Interviewer: What is the target, and where does the binder sit on it?

Designer: It is a bacterial plasmid stabilization protein. The binder, an antibody Fv, is modelled against a mostly helical surface that mixes hydrophobic and charged side chains. All structures and binding effects here are computed predictions, not measurements.

Interviewer: The target sequence is: MNYAFHPEALQEYLDGVSWYAHISPRVAEAFILDAEGAIERILTHPRAWPVLEDDVRRCLLKRFPFAIYYCIEDAAITLYAVMHTSRRPGYWRSRTE

The starting design is: VH: EVKLHQSGAELVNPGASVKISCKAPGYILIVFFMEWVKQRPGHGLEWIGEILPALGITNYNEKFKDKATFTADTSSNTAYMQLSSLTSDDSAVYYCAKSYRPYWGQGTTVTVSS VL: DIELTQSPSSMYASLGERVTITCKASQDVDGELNWFQQKPGKSPKTLIYHADNLEDGVPSRFSGSGSGQDYSLIISSLEFEDMGIYYCLQSYSDPLTFGGGTKLELK

Predicted structure:
Amino acid sequence: MNYAFHPEALQEYLDGVSWYAHISPRVAEAFILDAEGAIERILTHPRAWPVLEDDVRRCLLKRFPFAIYYCIEDAAITLYAVMHTSRRPGYWRSRTE
Amino acid sequence: EVKLHQSGAELVNPGASVKISCKAPGYILIVFFMEWVKQRPGHGLEWIGEILPALGITNYNEKFKDKATFTADTSSNTAYMQLSSLTSDDSAVYYCAKSYRPYWGQGTTVTVSS
Amino acid sequence: DIELTQSPSSMYASLGERVTITCKASQDVDGELNWFQQKPGKSPKTLIYHADNLEDGVPSRFSGSGSGQDYSLIISSLEFEDMGIYYCLQSYSDPLTFGGGTKLELK
Repeated sequence: MNYAFHPEALQEYLDGVSWYAHISPRVAEAFILDAEGAIERILTHPRAWPVLEDDVRRCLLKRFPFAIYYCIEDAAITLYAVMHTSRRPGYWRSRTE
Repeated sequence: EVKLHQSGAELVNPGASVKISCKAPGYILIVFFMEWVKQRPGHGLEWIGEILPALGITNYNEKFKDKATFTADTSSNTAYMQLSSLTSDDSAVYYCAKSYRPYWGQGTTVTVSS
Repeated sequence: DIELTQSPSSMYASLGERVTITCKASQDVDGELNWFQQKPGKSPKTLIYHADNLEDGVPSRFSGSGSGQDYSLIISSLEFEDMGIYYCLQSYSDPLTFGGGTKLELK
């Protein structure tokens, strides 16, 4: 199954990577691997997480305080947010239009 | 199957520079560290450093910070390593690799003439 | 820098034999220890990542174990295609460092 980032989700992901890289490259690498692991779990079991609203689902990272929000459309997955868990969900809703 | 593709072998004069390319296939995410590794016959493997192409972030092994320079072109999914002020000690096979997963380049042999 | 000491530096083994290669780190690397195989004239191939995770497409006769400073690569039943040099790599702290290698030859 294929996937793509919404441009704003990709930017959120890159911002997270940049933040952790300023701590150390090893921490940034760990974050990337955790995010890639979450994406892999989404691609392998796209319907394993419950729908939160209007076909949007959420997968938490295992080590880092982030969540990936996504939808399944026409056998493809779009990642709409890479969100720090301290933020309120919903700000990404316009991205699904 | 996925392979990183490196530029071809180089035969160069002492004191010159060489630039090695490493191209990733289009489906590999550019948000990863590209590692650069040196292997001399009988000397094992040495980590030169890494670049994160999407952000241009570089991290050098102190031993190589005055020898190697990393750049990347995200539009072509290509990372580059330039080696400067070449000496015979720089004669080696150089590999690129994605963070110790199965994506190693085929290697680029650099031979510095005596 | 974290020093990795591989043992043995070389060995001979027979087909079907169980082979164990060890890697000792100069400090705790918290399971961030990886194993590669390199056949003559070829680029390295990842076998095991993060101490005990088998990379996709690697035969199940390969396994990894260990924690802290002490790690092992195990080949449960040696096959002819397993000849080559095996390296460990720590990815815990900068600079990343490799073991000196273990040359595995047919007896």

Which residues meet?

Designer: Numbering runs sequentially along each chain, with no antibody scheme. The heavy chain covers the target's Tyr13, Leu14, Val17, Pro25, Ile32 and Leu33 and makes polar contacts with its Glu29 and Glu36. Both chains meet target Arg26.

Interviewer: What happens with heavy Leu52Tyr/light Asp94Tyr?

Designer: It ranks far lower than the start. Leu52, in CDR-H2, grazes target Val17 and Ile32, while Asp94, in CDR-L3, lies against target Arg26 and forms a salt bridge with it. The variant has no reliable pose, so I can only infer that lost charge pairing or added bulk hurts.

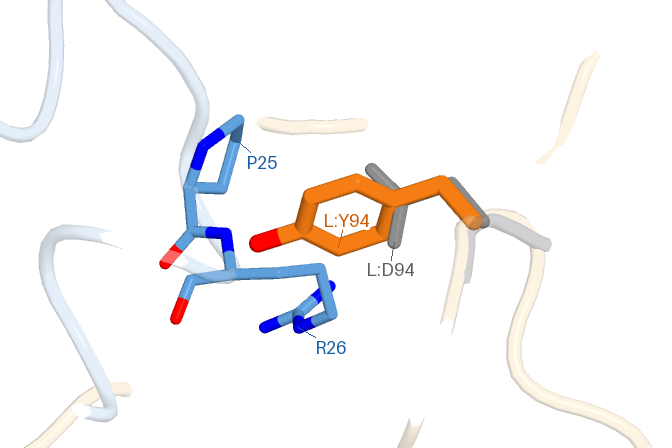
Light Asp94Tyr is overlaid on the earlier pose near target Pro25 and Arg26, with the old side chain gray, the new one orange and the target blue. Here and below, any dashes link polar atoms that lie close in one sampled model; the text counts only contacts that most of the models share.

Interviewer: And heavy Phe32Tyr/Ser99Lys?

Designer: That underperforms badly in silico. Phe32, in CDR-H1, starts out brushing target Ile32, and Ser99, in CDR-H3, hydrogen-bonds to target Glu29. The mutant cannot be placed with confidence. Lysine complements glutamate in charge, but may be too long for serine's space.

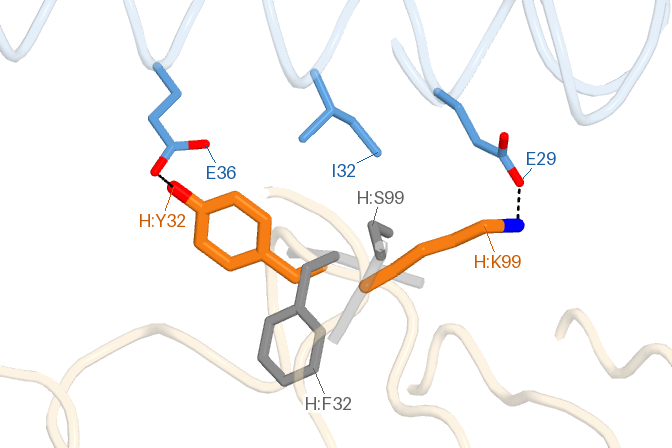
Heavy Phe32Tyr/Ser99Lys is shown with target Glu29, Ile32 and Glu36.

Interviewer: How does heavy Val31Ala/Leu52Arg fare?

Designer: It comes out far behind in the prediction, with its placement uncertain. Val31, in CDR-H1, rests on target Tyr13 and Leu14, and alanine offers less surface there. Arginine at 52 would bring a charge beside hydrophobic target Val17 and Ile32, plausibly a poor match.

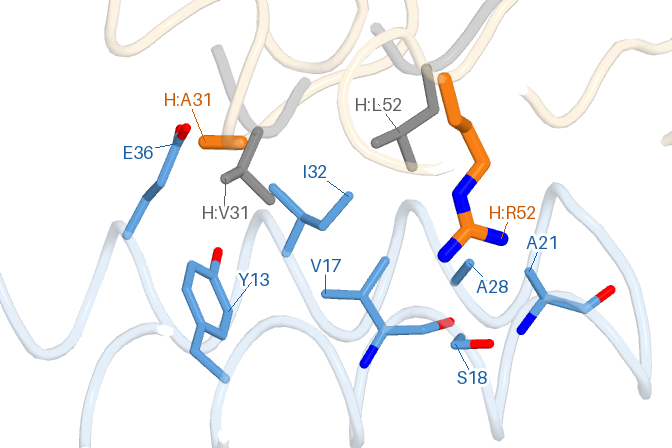
Heavy Val31Ala/Leu52Arg is overlaid on the earlier pose near target Tyr13, Val17 and Ile32.

Interviewer: What about heavy Lys98Tyr/Tyr100Arg, in CDR-H3?

Designer: It is predicted to bind much more weakly. Lys98's salt bridge to target Glu36 disappears, and tyrosine finds no lasting contact in its place. Where Tyr100 presses against target Leu33, arginine only skims it. Light Asp94 also stops packing against target Arg26, so several losses may add up.

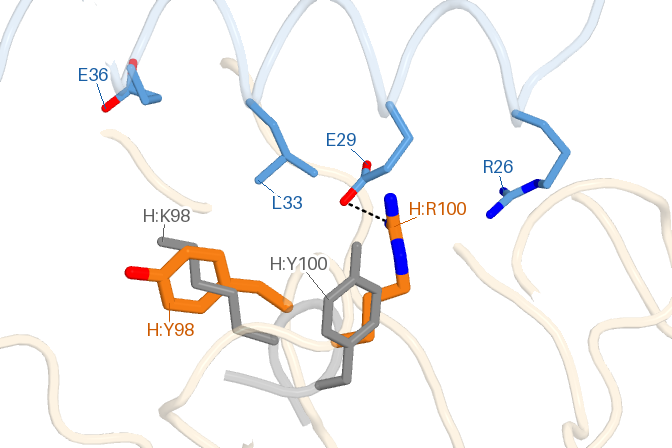
Heavy Lys98Tyr/Tyr100Arg appears with target Arg26, Glu29, Leu33 and Glu36.

Interviewer: And light Asp94Leu/Leu96His, in CDR-L3?

Designer: This trial ranks far lower. Both original residues lie against target Arg26, with Asp94 supplying an opposite charge. No dependable pose emerges, but removing that charge while making Leu96 polar probably spoils the arginine's surroundings.

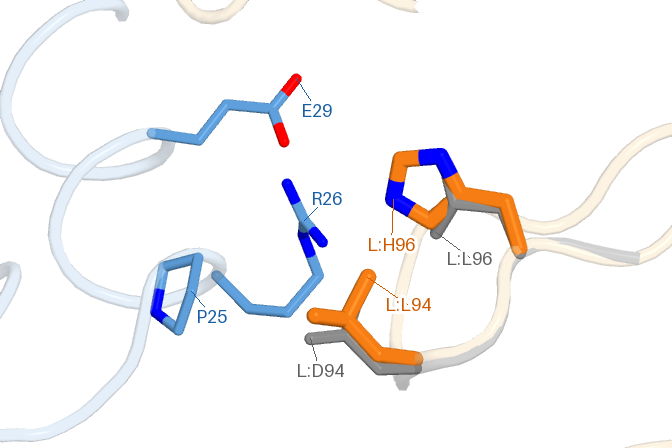
Light Asp94Leu/Leu96His is overlaid on the earlier pose beside target Pro25, Arg26 and Glu29.

Interviewer: What does heavy Ile57Glu/Tyr100Lys do?

Designer: It is expected to reduce affinity sharply. Ile57, in CDR-H2, just reaches target Ala21, and Tyr100 covers target Leu33. Both mutations put charges next to nonpolar partners, a possible cause, though the new contacts are unresolved.

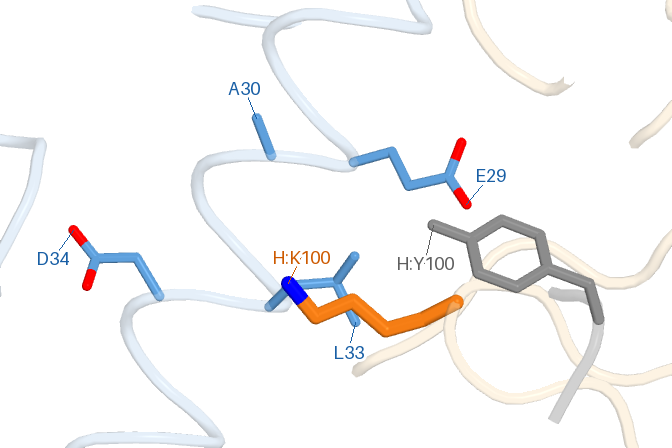
Heavy Tyr100Lys is overlaid on the earlier pose near target Glu29, Leu33 and Asp34.

Interviewer: How about heavy Phe33Leu/Lys98Tyr?

Designer: It falls far behind in the prediction, so the start remains the incumbent, our running best. Phe33, in CDR-H1, spans target Pro25, Ala28, Glu29 and Ile32. Leucine lacks its broad ring, and tyrosine cannot replace Lys98's salt bridge to target Glu36. Without a trustworthy pose, either is suspect.

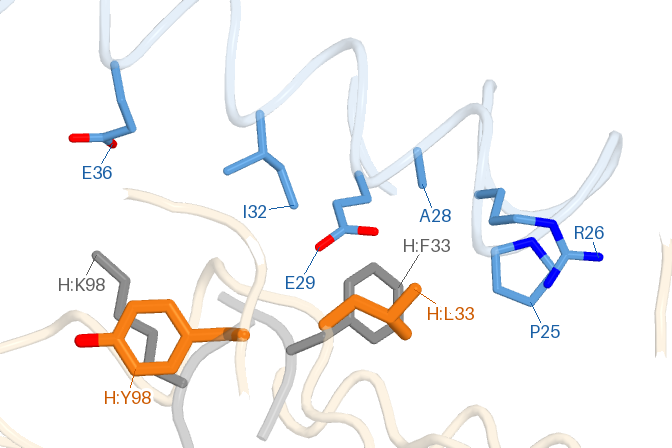
Heavy Phe33Leu/Lys98Tyr is drawn with target Pro25, Glu29, Ile32 and Glu36.

Interviewer: And heavy Ile30Thr/Tyr100His?

Designer: It outperforms the start in silico and becomes the incumbent, carrying both mutations forward. Position 30, in CDR-H1, has no stable target contact before or after. His100 keeps tyrosine's packing against target Leu33 and adds a hydrogen bond to target Glu36, although light Asp94 loses its packing against target Arg26. A compact polar ring seems suited to neighbouring greasy and acidic residues, but threonine may contribute too.

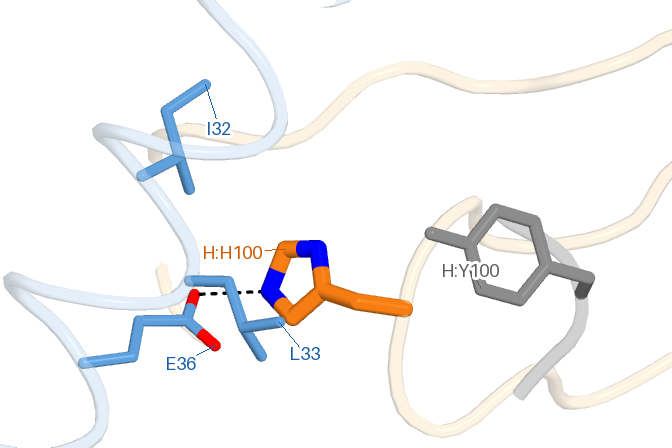
Heavy Tyr100His is shown near target Ile32, Leu33 and Glu36, with the old binder overlaid on the new pose.

Interviewer: What comes of heavy Phe32Tyr/light Tyr92Phe?

Designer: It ranks far below the incumbent. Phe32 now has no persistent contact, whereas tyrosine lies against target Ile32 and Glu36 and hydrogen-bonds to the latter. However, heavy Val31 loses target Leu14 and Ile32. Light 92, in CDR-L3, grazes target Arg26 either way. The new contacts may cost more useful packing next door.

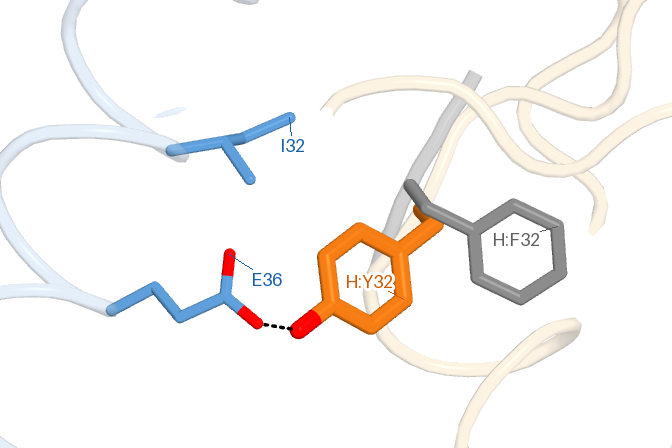
Heavy Phe32Tyr appears beside target Ile32 and Glu36.

Interviewer: And heavy Leu29Phe/Val31Ile, in CDR-H1?

Designer: The pair is predicted to bind more weakly. Leu29's faint contact with target Tyr3 vanishes. Val31 reaches target Tyr13, Leu14 and Ile32, but isoleucine keeps only Tyr13, while heavy Phe32 settles against target Ile32 and Glu36. Larger side chains may shift how this loop sits.

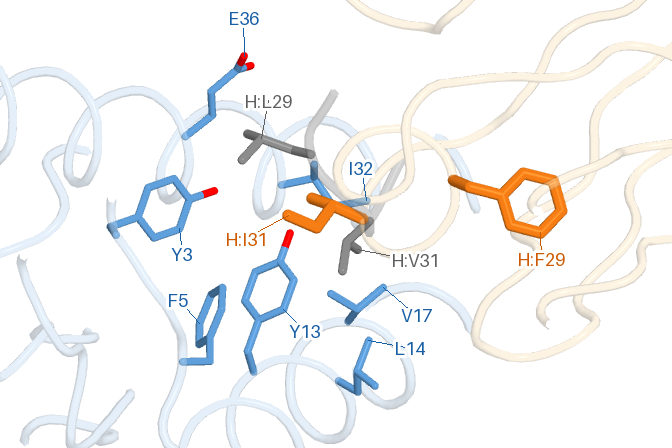
Heavy Leu29Phe/Val31Ile is shown with target Tyr3, Tyr13, Leu14 and Ile32.

Interviewer: Where does heavy Ile57Glu/Ser99Arg land?

Designer: Far behind in the prediction, with no convincing pose. In the incumbent, Ile57 brushes target Ala21 and Ser99 sits against target Glu29. Arginine, like lysine, may be too large at 99, but the charge at 57 could also be responsible.

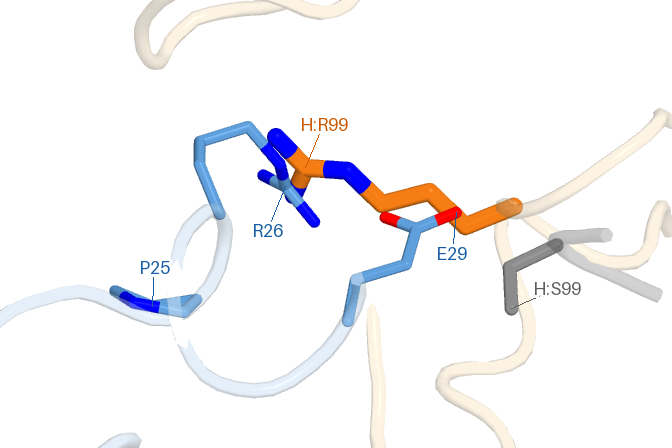
Heavy Ser99Arg is overlaid on the earlier pose near target Pro25, Arg26 and Glu29.

Interviewer: What about heavy Leu29Asn/light Leu96Trp?

Designer: It ranks about level, and the incumbent stays. Asparagine skims target Tyr3 and tryptophan leans on target Arg26, each much as its leucine does. Both mutations may be tolerated, or their effects may cancel.

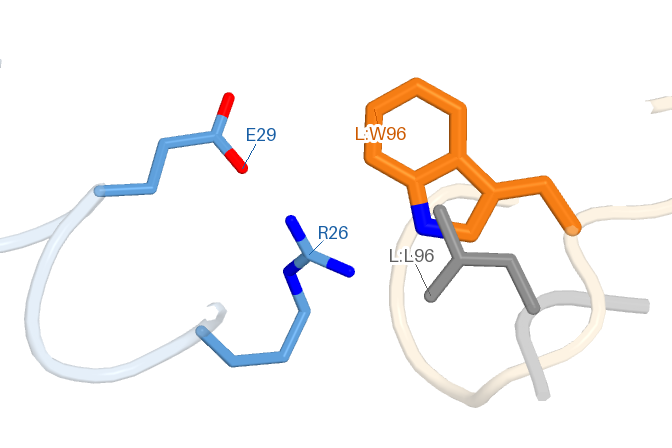
Light Leu96Trp is drawn beside target Arg26 and Glu29.

Interviewer: And heavy Phe33Asp/Ser99Thr?

Designer: Predicted binding is much weaker. Phe33's ring and Ser99 both touch target Glu29 in the incumbent, while the variant's position is uncertain. Aspartate would remove the broad hydrophobic surface and set an acid beside that glutamate, and threonine's extra methyl might crowd it.

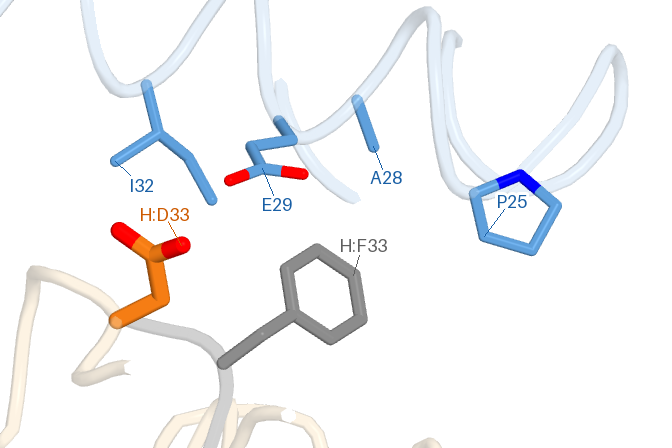
Heavy Phe33Asp appears with target Pro25, Ala28, Glu29 and Ile32.

Interviewer: How does light Tyr92Gly/Leu96Val do?

Designer: It underperforms in silico. Position 92 stays in marginal contact with target Arg26, but valine scarcely reaches the arginine that Leu96 rests against. Light Asp94 regains its packing there, apparently without compensating. Valine may be too short, or glycine may loosen the loop.

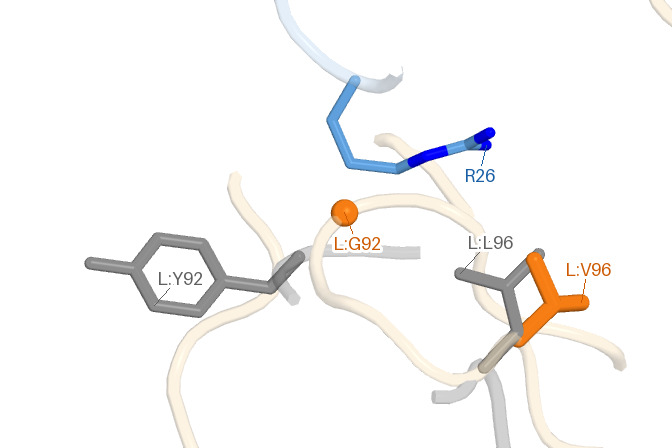
Light Tyr92Gly/Leu96Val is shown around target Arg26.

Interviewer: What happens with heavy Phe33Ala/Glu50Tyr?

Designer: It ranks far lower and cannot be placed reliably. Alanine removes the ring covering target Pro25, Ala28, Glu29 and Ile32. Glu50, in CDR-H2, forms a salt bridge with target Arg26, which neutral tyrosine cannot do. Either loss could be costly.

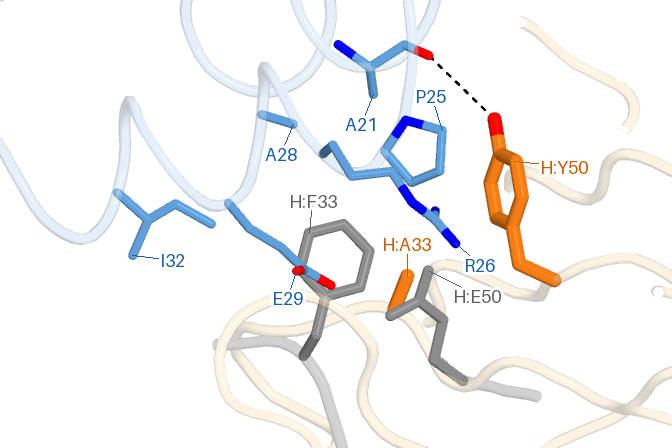
Heavy Phe33Ala/Glu50Tyr is drawn with target Pro25, Arg26, Glu29 and Ile32.

Interviewer: And heavy Glu50Lys/Arg101Phe?

Designer: That is expected to reduce affinity greatly. Glu50 sits near target Glu29, so lysine might relieve one repulsion, but it would create another with target Arg26 in place of a salt bridge. Arg101, in CDR-H3, only brushes target Glu40. No firm pose is available to check this reasoning.

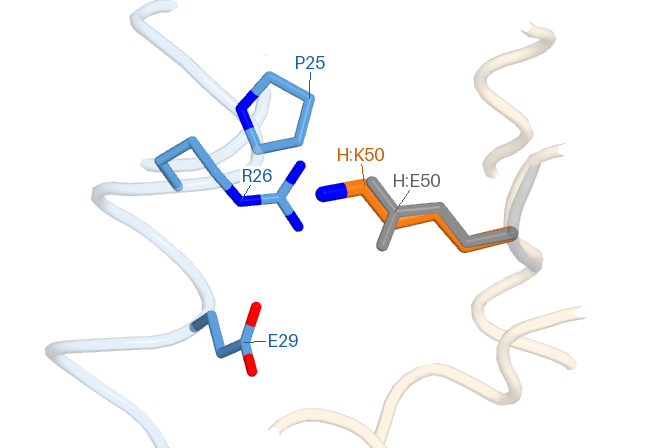
Heavy Glu50Lys is overlaid on the earlier pose beside target Pro25, Arg26 and Glu29.

Interviewer: What about heavy Leu29Ile/light Leu96Trp?

Designer: It comes out far behind in the prediction. Isoleucine loses the slight touch on target Tyr3, and tryptophan, unlike Leu96, hardly meets target Arg26. Heavy Phe32 gains target Ile32 and Glu36, while heavy Val31 loses target Leu14 and Ile32, and heavy Leu55 loses target Val17. Only position 29 separates this from the level trial with asparagine, so alongside Trp96 a polar residue seems preferable to a branched hydrophobic one.

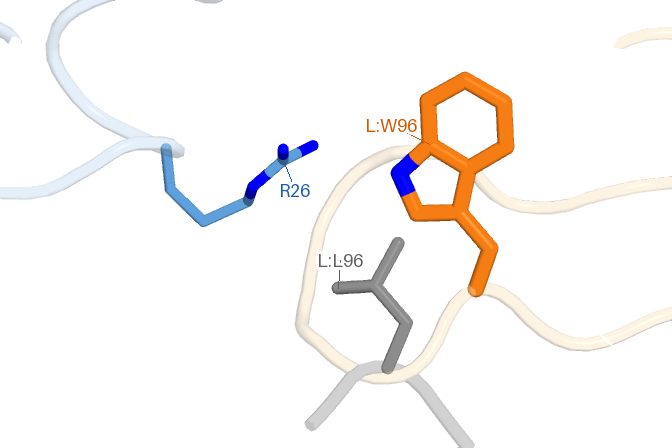
Light Leu96Trp appears next to target Arg26.

Interviewer: And heavy Leu29Ser/Val31Ala?

Designer: It is predicted to bind more tightly and becomes the incumbent. Serine trades leucine's glancing contact with target Tyr3 for a hydrogen bond to target Glu36. Alanine keeps target Tyr13 and Ile32 but gives up Leu14. Heavy His100 gains a backbone hydrogen bond to target Glu29, while heavy Phe33 loses target Ile32 and heavy Leu55 loses target Leu14. Smaller side chains may let the loop settle differently, though neither mutation is tested alone. Alanine's presence here suggests that Leu52Arg is the greater problem in their earlier pairing, although the background differs.

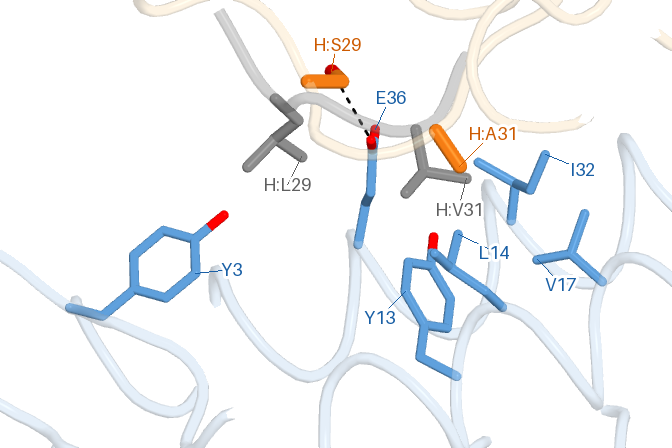
Heavy Leu29Ser/Val31Ala is shown with target Tyr3, Tyr13, Leu14, Ile32 and Glu36.

Interviewer: Which design is best overall?

Designer: The one carrying heavy Leu29Ser/Ile30Thr/Val31Ala/Tyr100His, with the light chain unchanged. It ranks far higher than the start, and its interface is confidently predicted.

Its sequence is: VH: EVKLHQSGAELVNPGASVKISCKAPGYISTAFFMEWVKQRPGHGLEWIGEILPALGITNYNEKFKDKATFTADTSSNTAYMQLSSLTSDDSAVYYCAKSHRPYWGQGTTVTVSS VL: DIELTQSPSSMYASLGERVTITCKASQDVDGELNWFQQKPGKSPKTLIYHADNLEDGVPSRFSGSGSGQDYSLIISSLEFEDMGIYYCLQSYSDPLTFGGGTKLELK

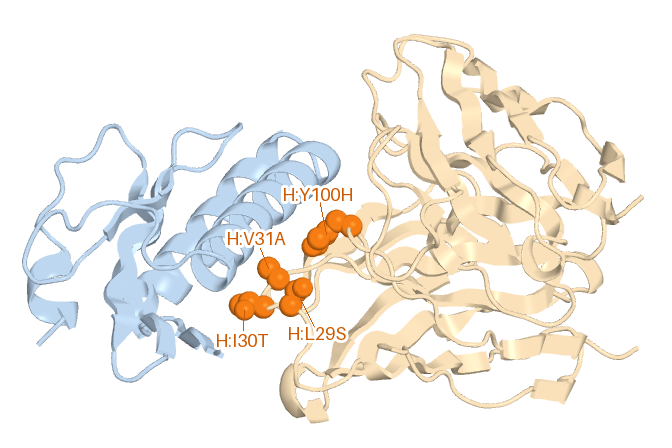
The whole final complex shows the target in pale blue, the binder in pale orange and side chains that differ from the start as orange spheres.

Interviewer: So what does this target want from a binder?

Designer: The predictions favor small residues in CDR-H1: heavy Ser29 donating a hydrogen bond to target Glu36, Thr30 against target Tyr13, and Ala31 against target Tyr13 and Ile32. At heavy 100, they favor a polar ring that covers target Leu33 and also reaches Glu36.

They favor keeping aromatic heavy Phe33 over target Pro25, Ala28 and Glu29, hydrophobic heavy Leu55 and Ile57 along target Val17 and Ala21, and a small serine at heavy 99. Target Arg26 appears best served by two acids, heavy Glu50 and light Asp94, with a sizeable nonpolar side chain at light 96.

Variants rank lower when they strip those acids, remove the ring at heavy 33, put tyrosine at heavy 32 or 98, enlarge heavy 31, 52 or 99, or add charge at heavy 57 or 100. Because the mutations come in pairs, these preferences are inferences, and any new contact needs weighing against the packing lost around it.